# Interface changes in a minibinder against a Limosilactobacillus MarR regulator

The binder covered a mostly helical surface of a MarR family transcriptional regulator from Limosilactobacillus. This surface mixed nonpolar side chains with charged and polar ones, and took in the target's N-terminal region and several segments further along the chain.

Target sequence: MKSKRLPTQDYIGPQIKTLSILIEKKMNAQLVANGINLTGTQISILAFLYDHQKTVTQKEIELKFKISHPTVREIIRRLVALNVVETTTSDQDRRQILLMLSTQGQKFMKENLKIIQDPAKKMESRLRDNIRESDYEIFQQVLHQMINNLQ

Starting 86-residue minibinder: MSIADLSDEQLLAILRELAFEDLEDLARYVVNQGEDLPGIDIAELAEALEDDEIDEDARAARYRRLAVAFLDQNFRPYIPEEVLRQ

Modelled complex:
Amino acid sequence: MKSKRLPTQDYIGPQIKTLSILIEKKMNAQLVANGINLTGTQISILAFLYDHQKTVTQKEIELKFKISHPTVREIIRRLVALNVVETTTSDQDRRQILLMLSTQGQKFMKENLKIIQDPAKKMESRLRDNIRESDYEIFQQVLHQMINNLQ
Amino acid sequence: MSIADLSDEQLLAILRELAFEDLEDLARYVVNQGEDLPGIDIAELAEALEDDEIDEDARAARYRRLAVAFLDQNFRPYIPEEVLRQ
């Protein structure tokens, strides 16, 4: 029996977006609780730079994370202000902005790698609460098929 | 009727059903996630979140434009016409 209609209750699209919002908000709260005052997106960019151990272009960040040029520029500005990222222009193409971890950013990632991974594991466990493993596996298969259907 | 015609109370009610406590919560999410919304300048929004001296009415107007743009881009097809025709 339906007691109240929400604009998003009848469709999977809004429910997936709401779940994504909740995941991000709770991940950020867990990072803060562990003393990390960076967002999940900022951490993901730092981790990407850390794994590459070299410079990457701003365009590579835009493509990897599917974020628009102006938004990536603002995120980078904030990371530079925190002294965890450095930027320079490319000698080959002055329109390209190159990013790398600063010395402080390298140290931060090295010292906090395990602490950064714990919130992700905790989130995966929380998502499974009161769900049978077989049901979760079926959900993952259905989700993958939905993603493929939108190609 | 469009999402822009909704009252602030109606906008906030919809946003709360989508897990946002208030308009500032939405603004922080958009800046943190880097969501690209038509007519929304992320740098300007980030400044509004951090600038204690910005005029309160100007901040509220920016947050309202953000809410409209966010709902219009992400949820417009899913909002029943009955809600929009008030």

Binder helices 1, 2 and 4 and nearby loops met the target between L6 and K25. The end of helix 2 and the following loop reached target T41 and S68, while helix 3 lay against target T71, E74 and R78. All structures and binding outcomes here were predicted by computation, and none was measured.

## Round 1

Changing I to K at position 14 left predicted affinity about the same. This helix 1 isoleucine had only grazed target P7, and the lysine found no lasting partner. Binder P80 also lost its packing on P7, suggesting that this edge contributed little. The starting design remained the running best.

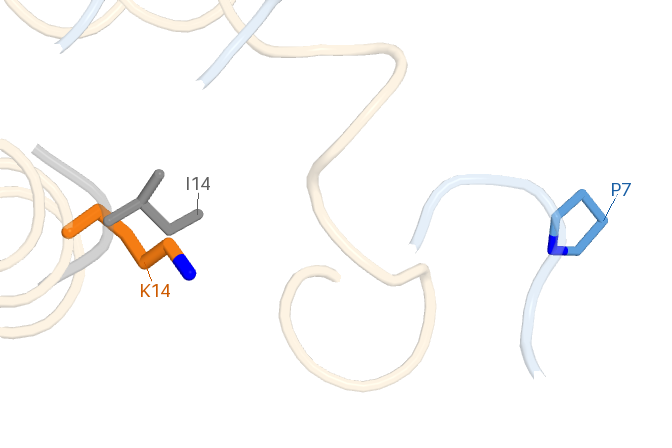
I to K at position 14 near target P7, with the old side chain in gray, the new one in orange and the target in blue. Each close-up shows one of several predicted models, with close polar atoms joined by dashes; only those that persist from model to model count as bonds in the text.

## Round 2

Together, I to T at position 14, F to Y at position 20 and Y to E at position 78 decreased predicted affinity and were dropped. Binder loop residue F20 had rested on target I21, and Y78 of helix 4 on target Y11 and P14. The variant could not be placed reliably. Adding polarity at these largely nonpolar contacts may have been costly, but no change was tested alone.

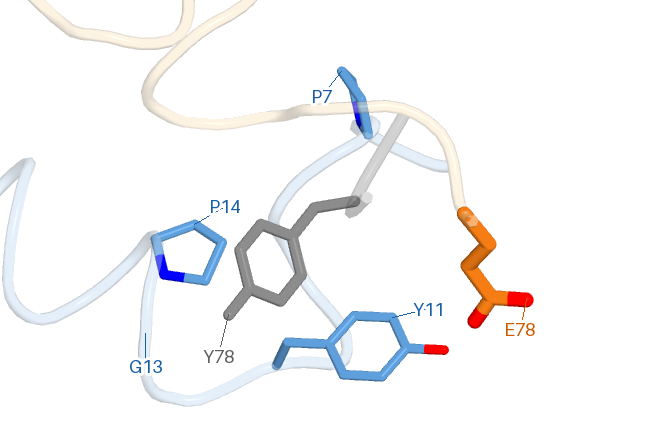
Y to E at position 78, overlaid on the earlier design's pose, with target P7, Y11, G13 and P14.

## Round 3

N to Q at position 74 was computed to be neutral and was not kept. From helix 4, either amide only brushed target K17, so the extra methylene added no evident interaction.

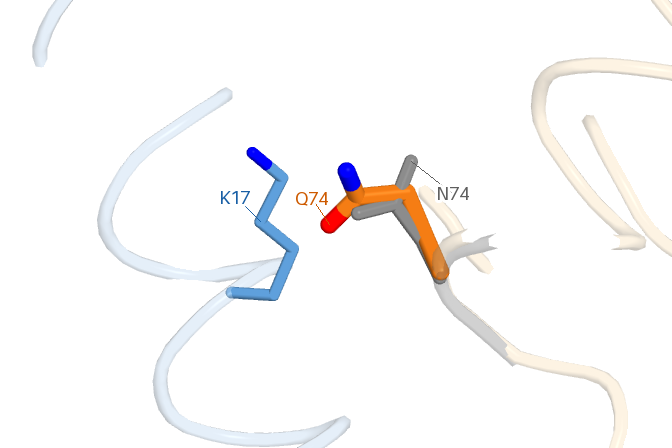
N to Q at position 74 beside target K17.

## Round 4

With D to K at position 25, predicted affinity decreased, and the aspartate stayed. It had formed a salt bridge from helix 2 to target K25. The variant had no dependable pose, but reversing the charge probably replaced an attraction with repulsion between lysines.

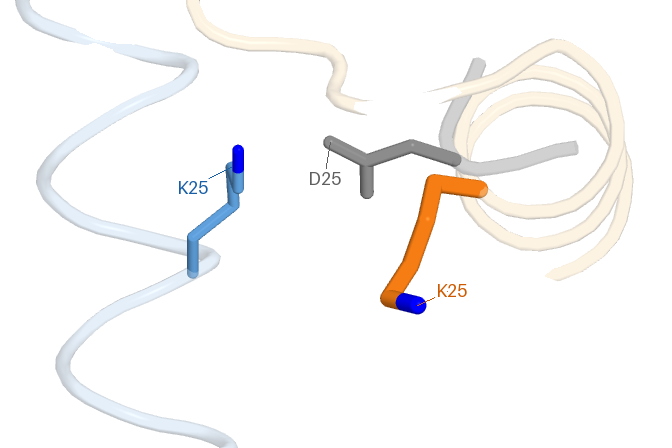
D to K at binder position 25, shown with target K25.

## Round 5

The combination of Y to M at position 29, G to L at position 34 and F to K at position 70 was computed to be strongly unfavorable and was discarded. Binder Y29 in helix 2 had lain against target I21 and E24, and F70 in helix 4 against target K17. The loop glycine had sat lightly by target I67, T71 and I75. No convincing complex emerged, leaving lost aromatic packing, crowding at the loop and repulsion from K17 as possible causes.

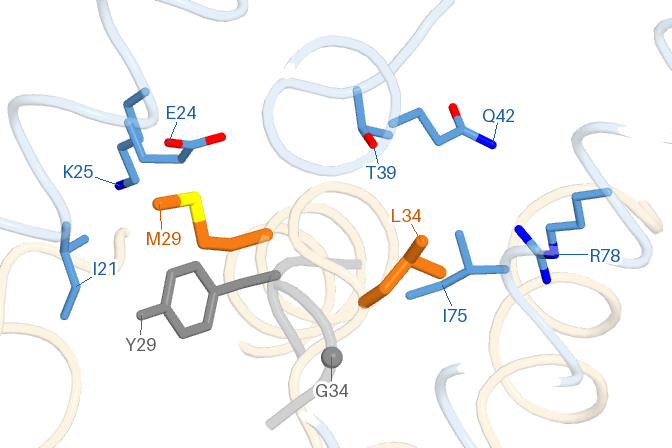
Y to M at position 29 and G to L at position 34, with target residues including I21, E24, T39 and I75.

## Round 6

A to V at position 43, A to R at position 61 and F to Y at position 70 together made little difference to predicted affinity. In helix 3, V43 pressed more closely on target E74 than alanine had. In helix 4, position 61 stayed off the interface, and Y70 only skimmed target K17 and I21. Binder Q33 gained a backbone hydrogen bond to target T41, while E35 lost its salt bridge to target K17 and I42 its packing on target E74. Gains and losses may have cancelled, and the running best stood.

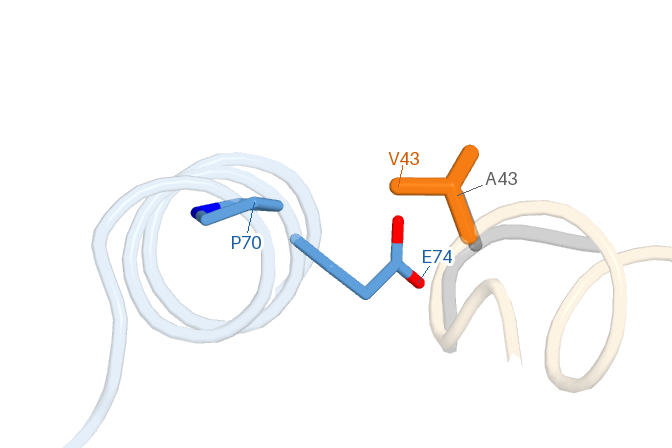
A to V at position 43 with target P70 and E74.

## Round 7

After A to G at position 46, predicted affinity held roughly steady. Removing this helix 3 methyl group ended its contact with target E74. Binder I42 also left target T71, and E50 lost its salt bridge to target R78. The contacts did not explain why these losses were tolerated, and the change was not adopted.

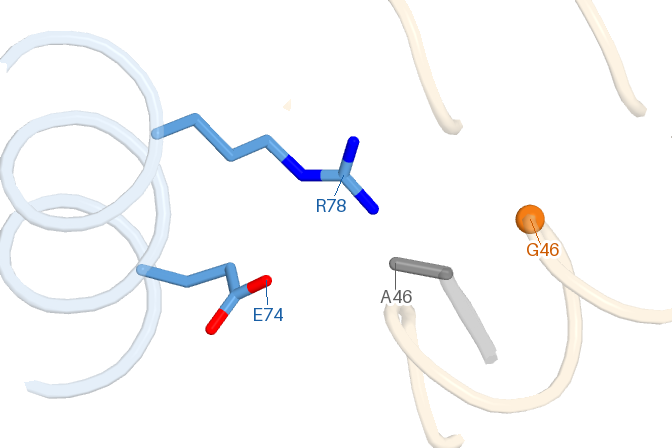
A to G at position 46 with target E74 and R78.

## Round 8

Combining Y to A at position 29, E to N at position 35 and P to Y at position 80 sharply decreased predicted affinity, so none was retained. The changes removed the ring lying on target I21 and E24, the loop charge paired with target K17, and the loop proline against target P7. The variant's placement was uncertain. As in round 5, a large decrease accompanied the loss of binder Y29, which implicated that residue without isolating it.

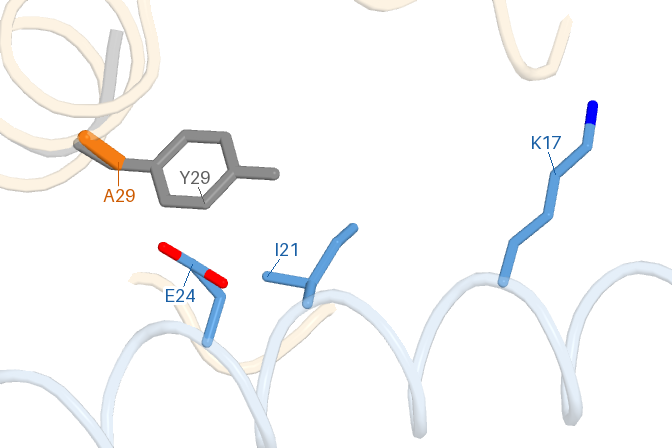
Y to A at position 29 with target K17, I21 and E24.

## Round 9

A to V at position 46 was computed to be favorable, and this variant became the running best. Alanine had packed against target E74, whereas valine made only glancing contact with E74 and R78. The branched side chain may have adjusted how helix 3 sat, but the contacts did not account for the gain.

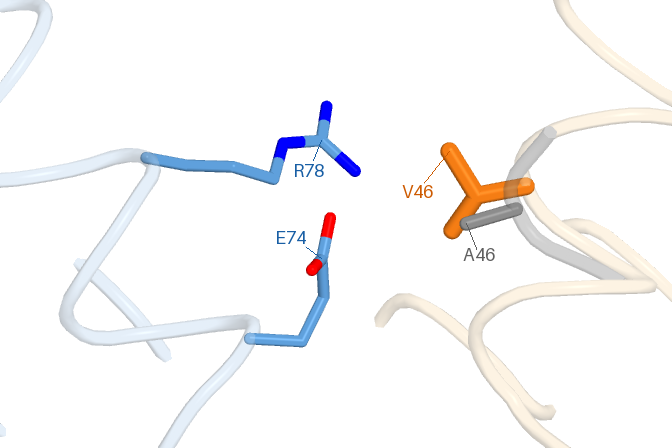
A to V at position 46 with target E74 and R78.

## Round 10

Made together, L to Y at position 18, G to A at position 34 and F to A at position 75 increased predicted affinity, and all were carried forward. In helix 1, leucine had merely grazed target T8, T18 and I21, while tyrosine packed against P14, K17 and I21. Binder F75 in helix 4 had covered P14 and K17, and its replacement only brushed target T8, so the new ring appeared to take over that surface. Binder A34 settled on target I67.

Elsewhere, binder E17 gained packing on target Q9 and a backbone hydrogen bond to target T18, and binder Q33 formed a hydrogen bond to target E24. This round alone could not apportion the credit.

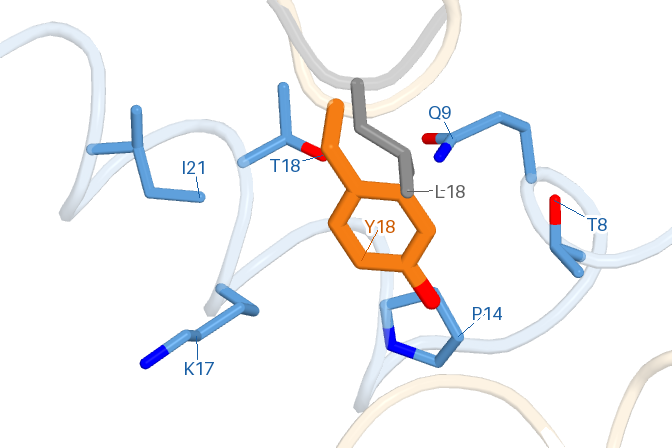
L to Y at position 18 with target T8, Q9, P14, K17, T18 and I21.

## Round 11

L to F at position 23 had no appreciable effect on predicted affinity, and leucine was retained. Neither side chain at this helix 2 position made persistent contact with the target.

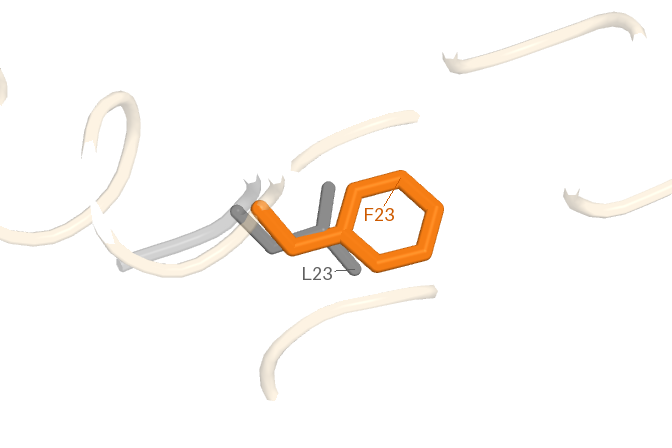
L to F at position 23, with no target residue near enough to be drawn.

## Round 12

Reverting A to G at position 34 was computed to be neutral, so alanine stayed. Its packing on target I67 gave way to faint contacts with I67, T71 and I75. Hydrogen bonds from binder E17 to target T18, and from binder Q33 to target E24 and N28, also disappeared. The methyl group was therefore unlikely to have been the main source of the gain in round 10.

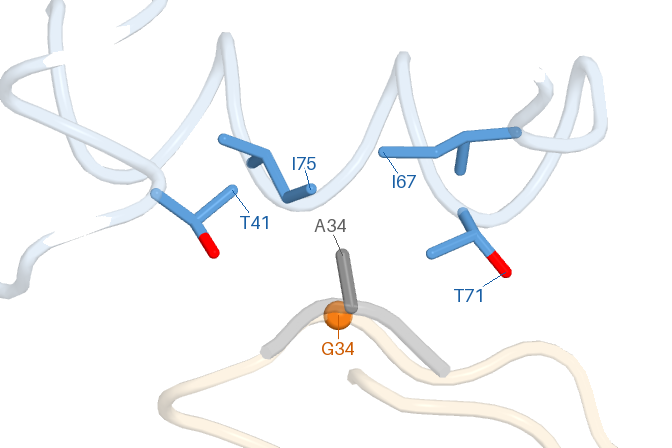
A to G at position 34 with target T41, I67, T71 and I75.

## Round 13

A to N at position 43, E to W at position 50 and Y to A at position 78 were jointly computed to be unfavorable and were set aside. The binder adopted a different pose. Position 43 lost its hold on target E74, and position 78 no longer covered target T8, Y11 and P14. Where E50 had paired with target R78, W50 now lay against target K17. Losing the Y78 ring may have mattered, as in round 2, although both rounds included other changes.

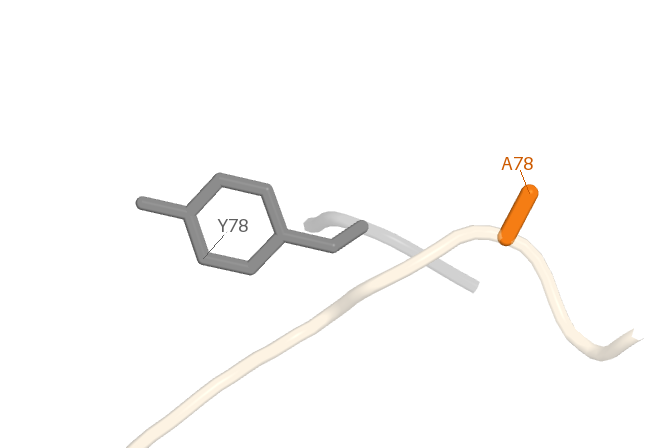
Y to A at position 78, with the old binder overlaid on the new pose and no target residue near enough to be drawn.

## Round 14

With I to F at position 42, predicted affinity increased, giving a new running best. This helix 3 isoleucine had rested on target T71, whereas phenylalanine spanned T71, E74 and I75. The broader ring probably buried more surface, including the nonpolar I75 and the aliphatic part of E74. Binder N32 gained a hydrogen bond to the backbone of target G40, while Q33 lost its bond to target N28.

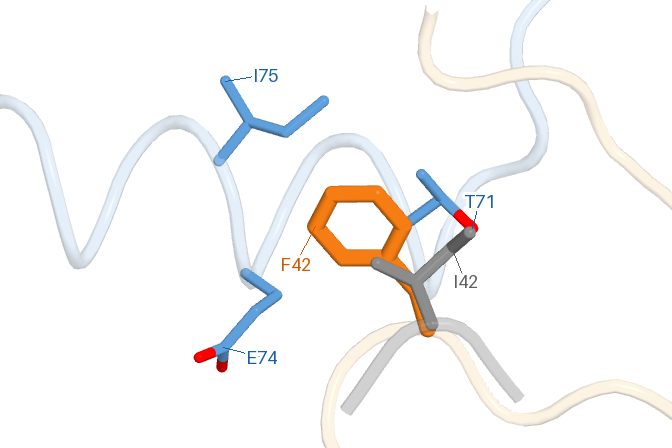
I to F at position 42 with target T71, E74 and I75.

## Round 15

The reversion of Y to L at position 18 decreased predicted affinity, and tyrosine was kept. The ring had covered target T8, P14, K17 and I21, but leucine held only K17. Binder N74 gained packing and a hydrogen bond with that lysine, while binder E35 and F70 lost their interactions with it, and Y78 left target Y11. This single change supported a contribution from Y18 itself, at least once the F75 ring was absent.

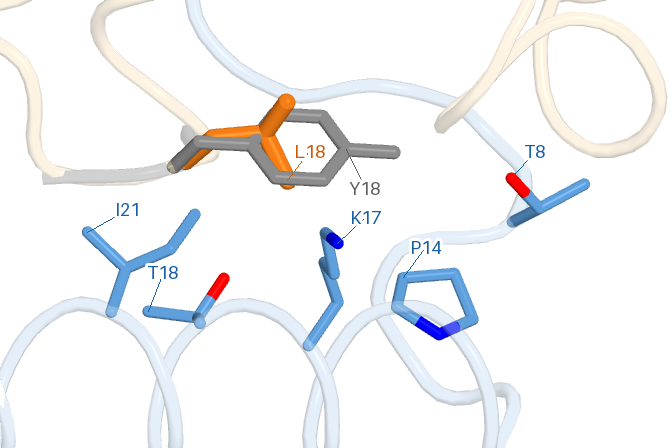
Y to L at position 18 with target T8, P14, K17, T18 and I21.

## Round 16

I to N at position 14, F to R at position 20 and D to N at position 36 together produced a large decrease in predicted affinity and were rejected. Binder I14 had by then packed against target L6, and F20 against target I21. Loop residue D36 had hydrogen-bonded to target S68, including its backbone, and to T71. No trustworthy pose was obtained. Lost hydrophobic contact and a weaker hydrogen-bond acceptor were plausible causes that could not be separated.

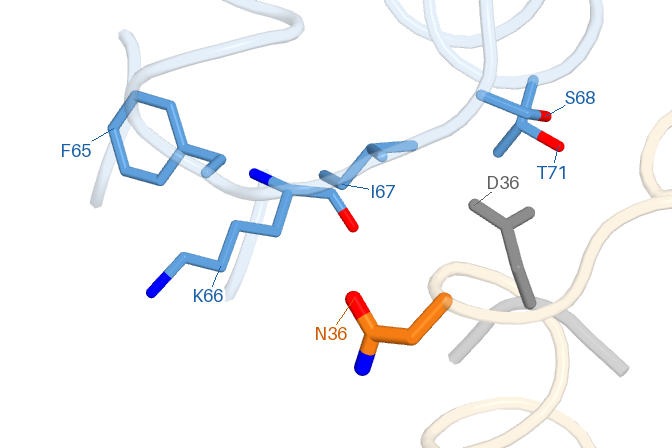
D to N at position 36, overlaid on the earlier design's pose, with target residues including I67, S68 and T71.

## The final design and what the target favored

The best design came from round 14, and its predicted affinity was far above that of the start, with a confidently modelled interface. It carried L to Y at position 18, G to A at position 34, I to F at position 42, A to V at position 46 and F to A at position 75.

Final sequence: MSIADLSDEQLLAILREYAFEDLEDLARYVVNQAEDLPGIDFAELVEALEDDEIDEDARAARYRRLAVAFLDQNARPYIPEEVLRQ

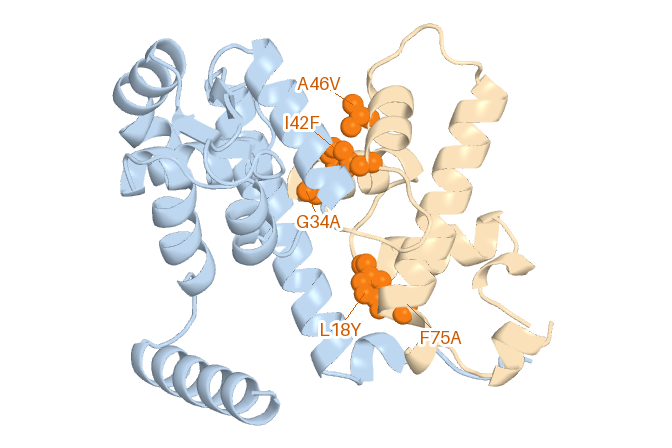
The whole final complex, with the target in pale blue, the binder in pale orange and side chains that differ from the start as orange spheres.

The predictions favored aromatic rings spread across neighboring target side chains: tyrosine at binder position 18 over target P14, K17 and I21, and phenylalanine at position 42 over target T71, E74 and I75. Single changes also supported aspartate at position 25, opposite target K25, and valine at position 46, though the reason for the valine was unclear. Either glycine or alanine suited position 34.

Less directly, combined changes argued for keeping the binder's aromatic F20 and Y29 on target I21, Y78 on target Y11 and P14, and the hydrogen-bonding D36 beside target S68 and T71. The predictions disfavored a positive charge facing target K25, as well as sets of changes that replaced those rings with small or charged side chains. Single changes with little or no target contact, at binder positions 23 and 74, offered no computed benefit.